# Mutating a minibinder against a single-stranded DNA-binding protein

The target is the single-stranded DNA-binding protein of *Moraxella bovoculi*.

Target sequence: MINSIILVGRLGQDPELYSFKNGSFITKFSVATSRYWNDRYTGARIQETEWHHIVANHILAKIAFQDFKKGDLVYIEGSLHYKKYRNQQNVEMYYTEIQAKQIYSL

Starting binder sequence: SADERKARKVIRLFKRLLAKVKSPAMKYLIRFLIRALRKRPEKAGIFGIIYKRLKELAGKDVQIIVTKDPDDHQ

The predicted pose of the binder on its target:
């Protein structure tokens, strides 16, 4: 079984650090990737940008928080995770995140 | 310079890997990394680490999802 994601893109904002009562912490940031094509019907250039939610733990959380800034080109290797929770109306909500295993500023 | 020499060495490694891999996604990623390294030869050490990771993944026949850098259109 393999769950491996490689992503190269730019940070949309400075990373955010989240601390927990037991002394652990994570760093969260979003990485933008874009694809481009020409609309077949109109010929217009189309750009779609997708935002990928990255979570870094342990030493990677410290590295990301200290060294990554908005606009940086970064290489991310990690695993894709699907998360769900129930909102106040008891509706099941979904989001995804990539749990980083390696991160590098390019 | 020493940085440019290291960068050229790593580029040669990426080119050898490019010749071996069959996946179009992996080929695109490797070509992108070569271009990025040429712009930042002082980062050759980091790119060398990335090369080793991609070489390992290419040996395992894994599926890799790669998207374009938003700044390529600049």
């Amino acid at each position: 079984m393999i769950n491996s994601i490689i992503l190269v893109g730019r940070l949309g904002q400075d990373p955010e650090l989240y601390s927990f009562k037991n002394g652990s912490f994570i760093t969260k940031f979003s990485v933008a990737t874009s694809r481009y094509w020409n609309d077949r019907y109109t010929g217009a250039r189309i750009q779609e940008t997708e935002w990928h939610h990255i979570v870094a733990n342990h030493i990677l959380a410290k590295i990301a928080f200290q060294d990554f800034k908005k606009g940086d080109l970064v290489y991310i290797e990690g695993s894709l995770h699907y998360k769900k929770y129930r909102n106040q109306q008891n509706v099941e909500m979904y989001y995804t995140e990539i749990q980083a295993k390696q991160i590098y500023s390019l | 310079s020493a940085d440019e020499r290291k960068a050229r060495k790593v580029i040669r490694l990426f080119k050898r890997l490019l010749a071996k891999v069959k996946s179009p996604a992996m080929k695109y990623l490797i070509r992108f990394l070569i271009r990025a390294l040429r712009k930042r030869p002082e980062k050759a050490g980091i790119f060398g680490i990335i090369y080793k990771r991609l070489k390992e993944l290419a040996g395992k026949d894994v599926q890799i999802i790669v998207t374009k850098d938003p700044d390529d259109h600049q």

Every structure and outcome below comes from a computational model, so the effects are plausible predictions that have not been measured.

## 1. Arg53→Ala + Asp71→Glu

Arg53, in the binder's third helix, forms a salt bridge with target Glu77 and rests against Gln102. Binder loop residue Asp71 has no stable partner. Next to the starting design, our first incumbent, this mutant is predicted to bind worse. The model cannot place it reliably. Alanine's inability to reach Glu77 is a likely cause, though either mutation could contribute.

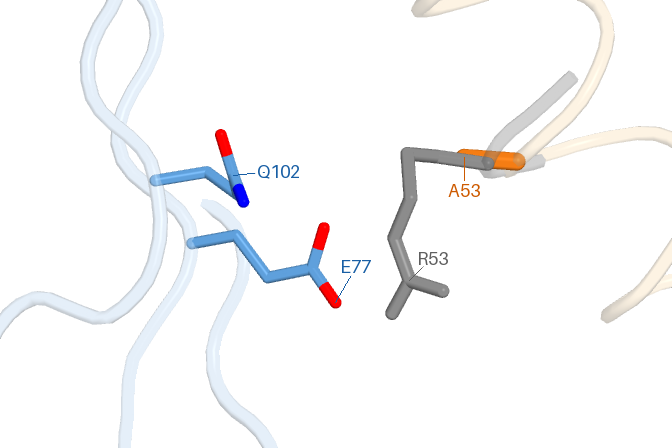
Arg53→Ala near target Glu77 and Gln102, with the old side chain gray, the new one orange and target residues blue. Here and below, any dashes link polar atoms that lie close in one sampled model; the text follows the consensus of the predictions, so the two can differ.

## 2. Leu33→Ile + Lys43→Phe

The binder's Leu33, in helix 2, grazes target Leu106. Its loop residue Lys43 lies against Leu106 and hydrogen-bonds to the backbone of target Ser105. This mutant is a weaker predicted binder than the incumbent, with no dependable binding position. Phenylalanine's side chain cannot donate that hydrogen bond, which may explain part of the loss.

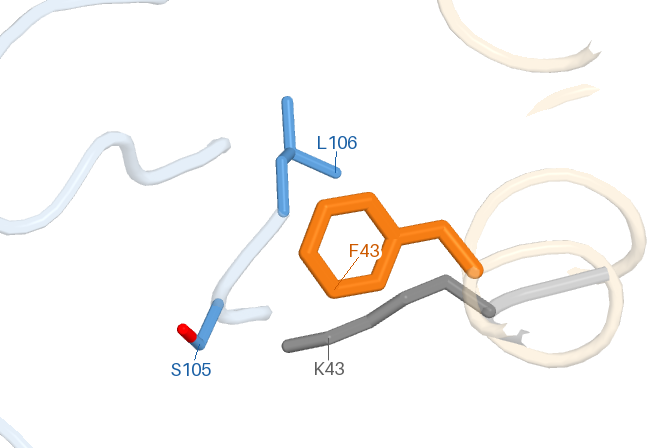
Lys43→Phe, overlaid on the earlier design's pose, beside target Ser105 and Leu106.

## 3. Arg53→Asp + Asp69→Glu

Both binder residues form salt bridges, Arg53 with target Glu77 and loop residue Asp69 with target Arg10. The predicted call is worse binding, and the docking becomes uncertain. Glu69 preserves its charge, while Asp53 would face another acid, making position 53 the likelier culprit.

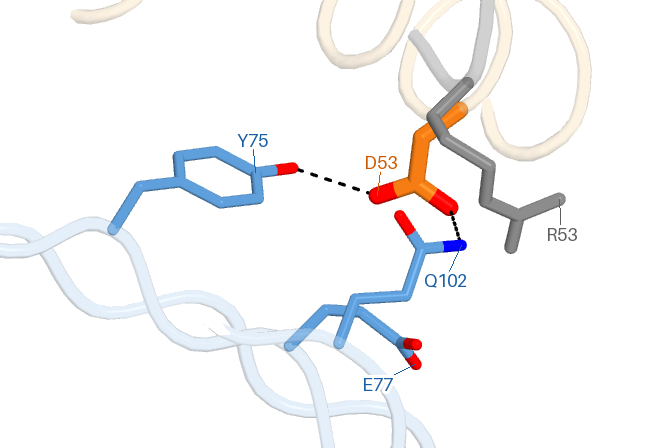
Arg53→Asp with target Tyr75, Glu77 and Gln102.

## 4. Ile50→Val

Ile50, in binder helix 3, sits against target Tyr75 and Tyr104. The mutant is predicted to bind about as well as the incumbent, which stays. Valine reaches both rings, although binder Lys43 loses its hydrogen bond to the target's Ser105 backbone. A slightly smaller hydrophobic side chain seems sufficient here.

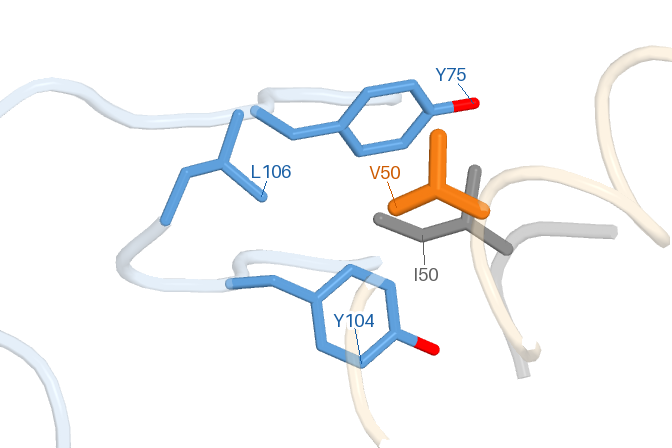
Ile50→Val among target Tyr75, Tyr104 and Leu106.

## 5. Leu57→Tyr + Gln63→Leu

Leu57, in binder helix 3, contacts target Ile6, while Gln63, in the binder's strand, brushes target Ser4. The pair gives a stronger predicted binder and becomes the incumbent.

Tyr57 keeps the Ile6 contact, leans on target Glu77 and hydrogen-bonds to Ser4 and Glu77. Binder Arg53 also settles against Glu77. Leu63 still only brushes Ser4, but may suit the strand better. The new hydrogen bonds are tempting to credit, yet this comparison cannot separate the mutations.

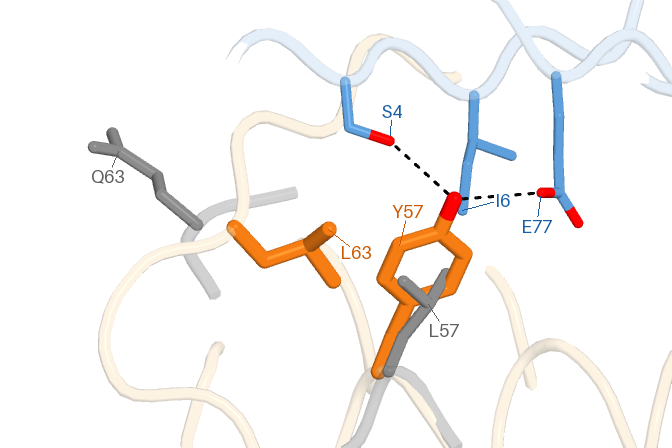
Leu57→Tyr + Gln63→Leu near target Ser4, Ile6 and Glu77.

## 6. Asp71→Gly

Binder Asp71 now makes glancing contact with target Arg45. The prediction is worse binding, with no well-defined complex. So faint a contact explains little, though glycine may loosen the loop.

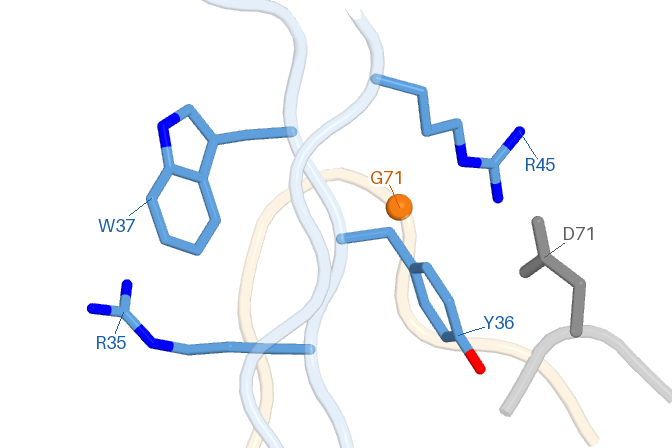
Asp71→Gly, overlaid on the earlier pose, near target Arg35, Tyr36, Trp37 and Arg45.

## 7. Lys43→Glu + Leu54→Arg

Binder Lys43 engages target Ser105 and Leu106, and Leu54, in helix 3, skims target Ile6 and Tyr75. Next to the incumbent, the mutant is predicted to bind far worse, and its placement is unreliable. Glutamate gives up a hydrogen-bond donor, and arginine brings charge to a hydrophobic spot. Either could be costly.

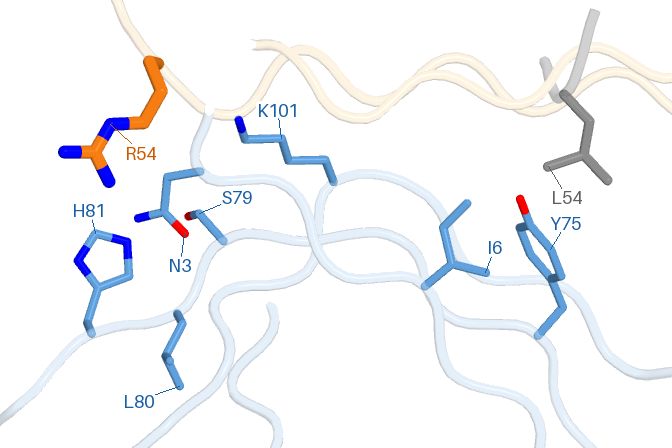
Leu54→Arg, overlaid on the earlier pose, with target residues including Ile6 and Tyr75.

## 8. Lys68→Asp

Binder loop residue Lys68 lies along target Thr33, Ser34 and Arg35. This mutant is a far stronger predicted binder and takes over as incumbent.

Asp68 makes a backbone-to-backbone hydrogen bond with Ser34, hydrogen-bonds to the backbone of target Tyr36, and fits against Ser34, Arg35 and Tyr36. Further off, binder Val62 gains contact with target Ser4, Ile5 and Ile6. Removing a positive charge beside Arg35 may let this whole stretch sit closer, although no new salt bridge appears.

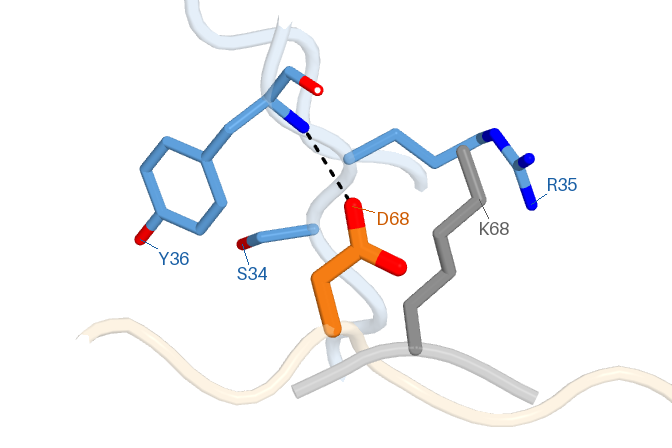
Lys68→Asp, with the old binder overlaid on the new pose, beside target Ser34, Arg35 and Tyr36.

## 9. Gly45→Pro

Gly45, in binder helix 3, has no lasting target contact. The predicted call is no real difference, so the incumbent stays. Proline makes no contact either. It often disrupts helices, but is probably tolerated because it lies near this one's beginning.

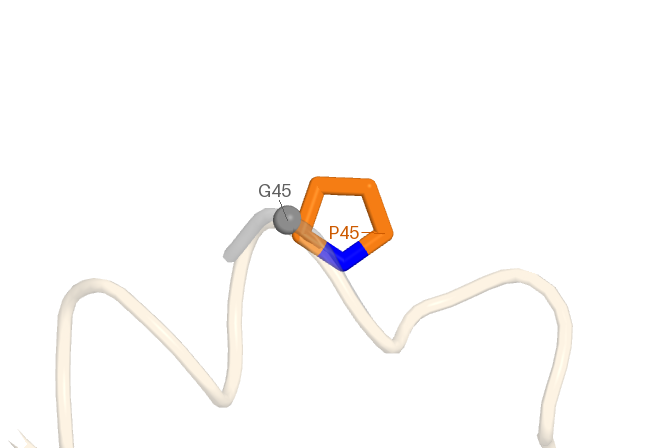
Gly45→Pro, with no target residue close enough to draw.

## 10. Arg53→Lys + His73→Ala

Binder Arg53 pairs with target Glu77 and touches Gln102, while His73, in the binder's tail, rests on target Tyr36. The mutant is predicted to bind worse than the incumbent. Lys53 contacts target Gln102 and Tyr104 without the salt bridge, and Ala73 lets go of Tyr36. Both losses could matter.

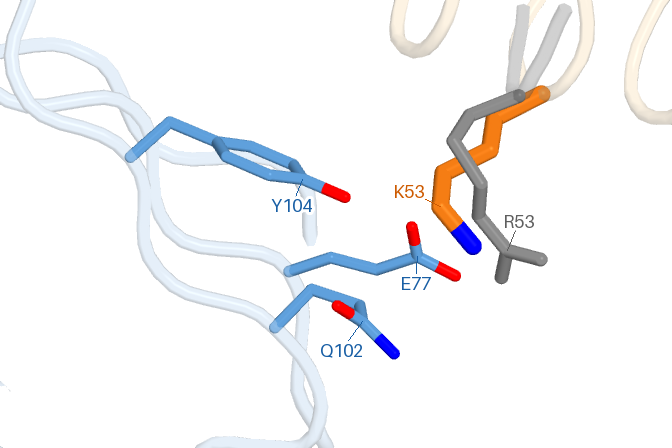
Arg53→Lys with target Glu77, Gln102 and Tyr104.

## 11. Arg53→Tyr + Leu54→Lys

These neighbors in binder helix 3 meet different surfaces: Arg53 holds target Glu77, and Leu54 just reaches target Ile6 and Tyr75. The result is a far weaker predicted binder that the model cannot dock convincingly. The pair removes a charge opposite an acid and adds one beside hydrophobic groups, both plausibly harmful.

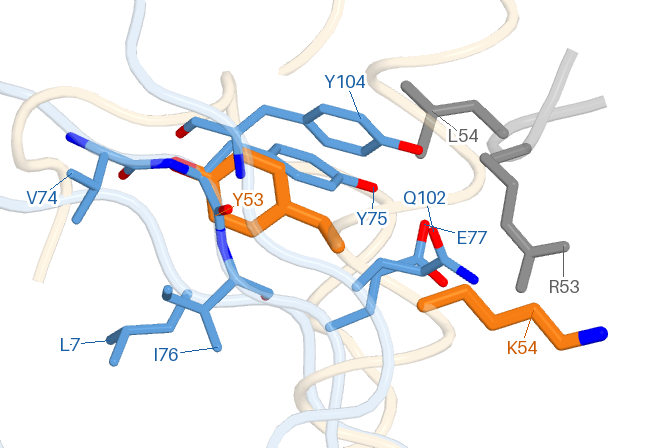
Arg53→Tyr + Leu54→Lys, overlaid on the earlier pose, with target residues including Tyr75 and Glu77.

## 12. Lys43→Gln + Pro70→Ala

Binder Lys43 contacts target Ser105 and Leu106, and loop residue Pro70 lightly touches target Tyr36 and Arg45. The predicted call is far worse binding.

Gln43 preserves lysine's contacts, and Ala70 still grazes Tyr36. Elsewhere, binder Asp68 stops packing against Tyr36 and Arg53 leaves target Gln102, while binder Tyr57 and Lys60 gain packing on target Ser4 and Ile2, respectively. These shifts hardly explain so large a drop; lost proline rigidity or lost lysine charge might.

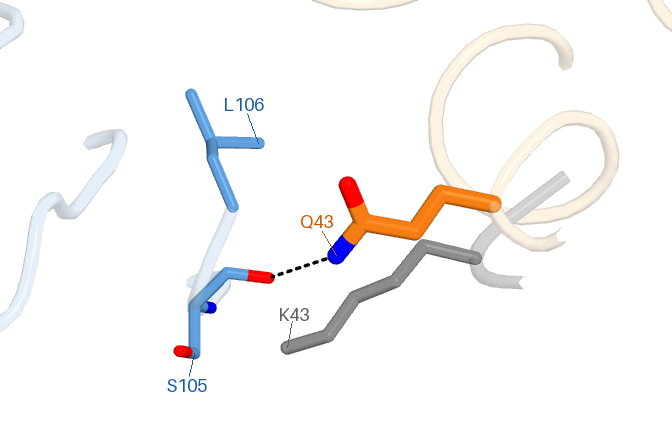
Lys43→Gln beside target Ser105 and Leu106.

## 13. Arg53→Lys

Binder Arg53, salt-bridged to target Glu77 and touching Gln102, now changes alone. Next to the incumbent, the mutant is predicted to bind far worse. Lysine keeps the salt bridge and the Gln102 contact but no longer packs against Glu77. Charge alone appears insufficient, and arginine's broad, flat guanidinium group may provide the fit.

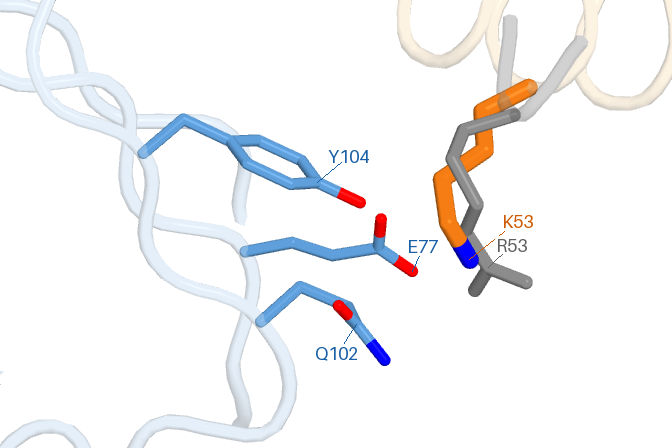
Arg53→Lys near target Glu77, Gln102 and Tyr104.

## 14. Ile65→Trp

Ile65, in the binder's strand, pairs its backbone with target Ile6 and Val8 and contacts Leu7, Thr33 and His52. The mutant is about as effective a predicted binder, and the incumbent stays. Tryptophan loses Thr33, and binder Val66 slips off Val8. The backbone hydrogen bonds survive, which probably explains the tolerance.

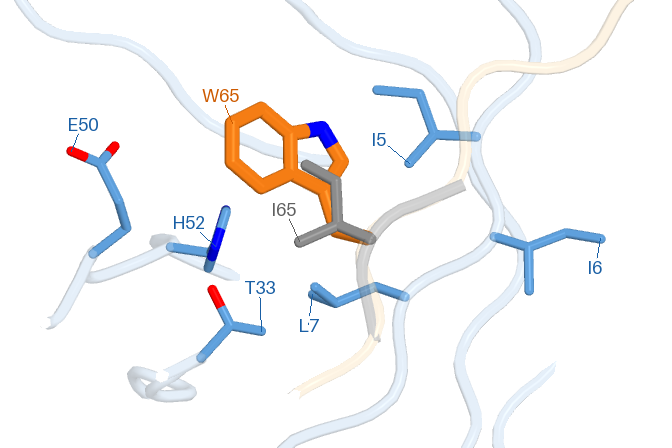
Ile65→Trp with target residues including Ile6, Leu7, Thr33 and His52.

## 15. Phe47→Met + Ile50→Gln

In binder helix 3, Phe47 covers target Leu106, and Ile50 meets target Tyr75 and Tyr104. The prediction is far worse binding, without a trustworthy pose. Since valine was acceptable at position 50, glutamine's polarity is a suspect, but losing the Phe47 ring could matter as much.

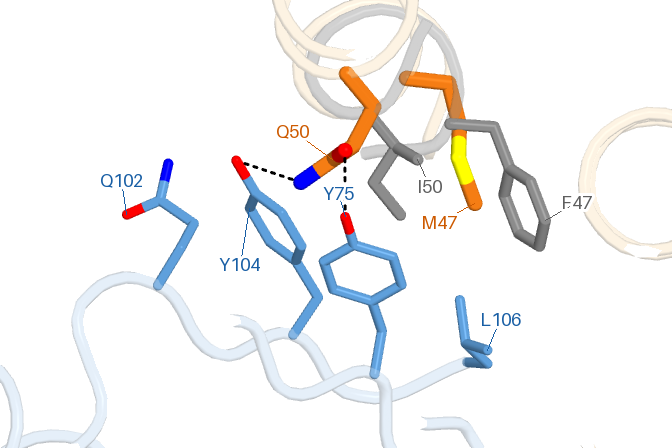
Phe47→Met + Ile50→Gln facing target Tyr75, Gln102, Tyr104 and Leu106.

## 16. Pro70→Ser

Binder Pro70 only skims target Tyr36 and Arg45. Still measured against the mutant from step 8, this one is predicted to bind far worse. Serine holds no consistent contact, but there was little to lose. Proline more likely helps by shaping the loop around Asp68, which would also fit the Pro70→Ala result.

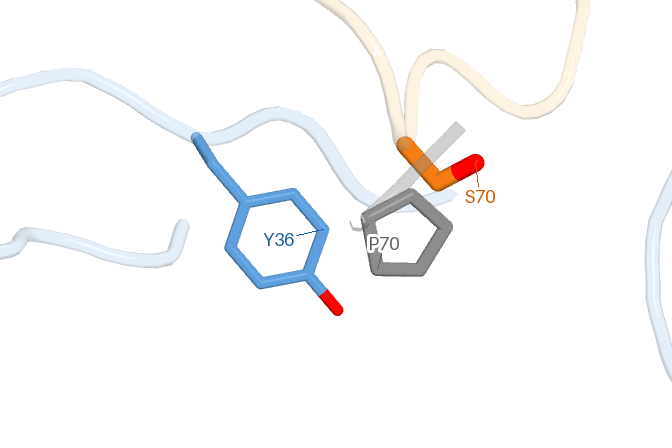
Pro70→Ser, with the old binder overlaid on the new pose, near target Tyr36.

## 17. Arg16→Glu + Tyr57→Leu

Arg16, in binder helix 1, has no regular target partner. Binder Tyr57 contacts target Ile6 and Glu77 and hydrogen-bonds to the latter. This mutant is a stronger predicted binder and becomes the incumbent.

Glu16 stays clear of the target, Leu57 touches only Ile6, and binder Arg53 loses target Gln102. The contacts do not explain the gain, though Glu16 might help by reducing the binder's positive charge. Tyrosine's hydrogen bonding looks dispensable, so the earlier improvement may owe something to Leu63.

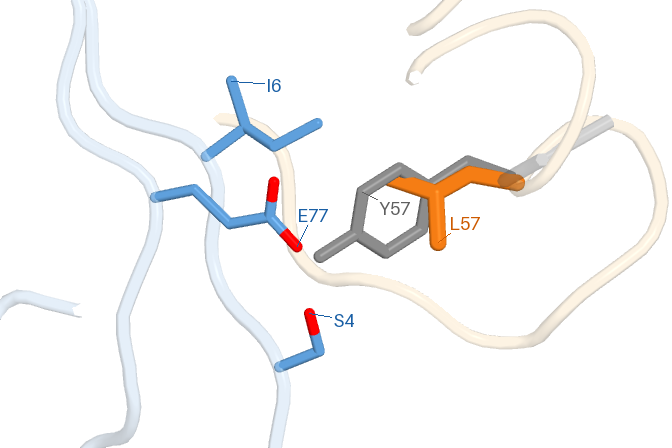
Tyr57→Leu near target Ser4, Ile6 and Glu77.

## 18. Glu42→Ala

Binder loop residue Glu42 makes no persistent target contact. The predicted call is about the same, and the incumbent stays. Alanine also makes none, though binder Lys43 loses a hydrogen bond to target Ser105. Position 42 seems to contribute little.

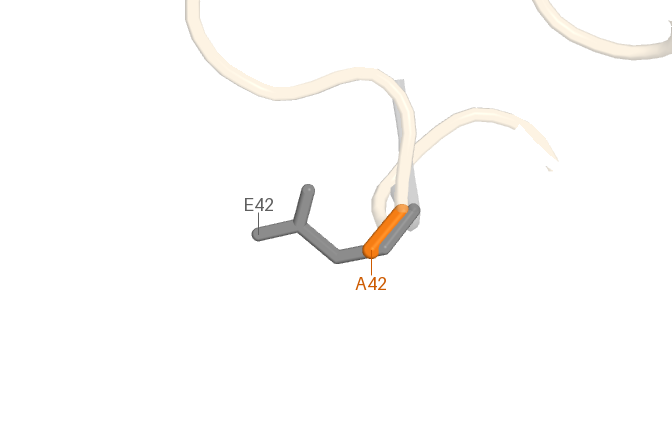
Glu42→Ala, with no target residue within drawing range.

## 19. Arg53→Tyr

Binder Arg53 both packs against target Glu77 and forms a salt bridge with it. Next to the incumbent, the mutant is predicted to bind far worse, with no settled position on the target. Tyrosine offers a flat group without the charge, whereas lysine offered the charge without the shape. This site appears to need both.

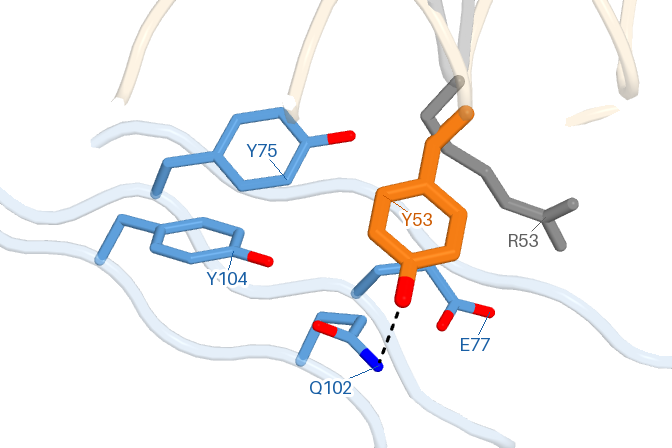
Arg53→Tyr with target Tyr75, Glu77, Gln102 and Tyr104.

## What this target wants

The best design is mutant 17, which carries Arg16→Glu + Gln63→Leu + Lys68→Asp. Its modelled interface is well defined, and it is predicted to bind far better than the starting design.

Final binder sequence: SADERKARKVIRLFKELLAKVKSPAMKYLIRFLIRALRKRPEKAGIFGIIYKRLKELAGKDVLIIVTDDPDDHQ

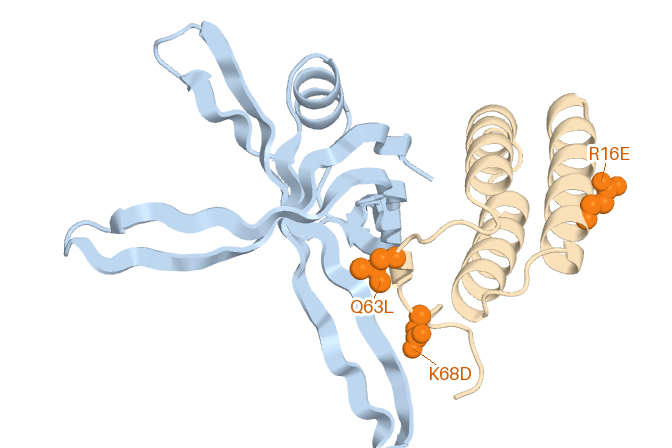
The final complex, with the target pale blue, the binder pale orange and side chains that differ from the start as orange spheres.

The predictions favor a binder that pairs with the target's strands. Binder Leu63, Ile65 and Thr67 hydrogen-bond through their backbones to target Ser4, Ile6 and Val8, and Asp68 continues onto Ser34 and Tyr36. Aspartate is strongly preferred to lysine at position 68. Position 65 tolerates a bulkier hydrophobic residue, while Pro70 and Asp71 are best kept despite their sparse contacts.

On the helices, the predictions favor hydrophobic cover. Binder Leu29 and Leu57 meet target Ile6, Phe32 meets Val8 and Leu73, and Phe47 meets Leu106. Binder Ile46, Ile49 and Ile50 gather on target Tyr104, with Ile50 also reaching Tyr75. Of these, positions 29, 32, 46 and 49 were never varied.

Among polar contacts, the clearest preference is for binder Arg53 opposite target Glu77, where even lysine falls short. Binder Lys43 beside target Ser105 is also worth keeping, and a polar residue at binder position 50 or a positive charge at 54 is best avoided, although these three lessons rest on double mutants.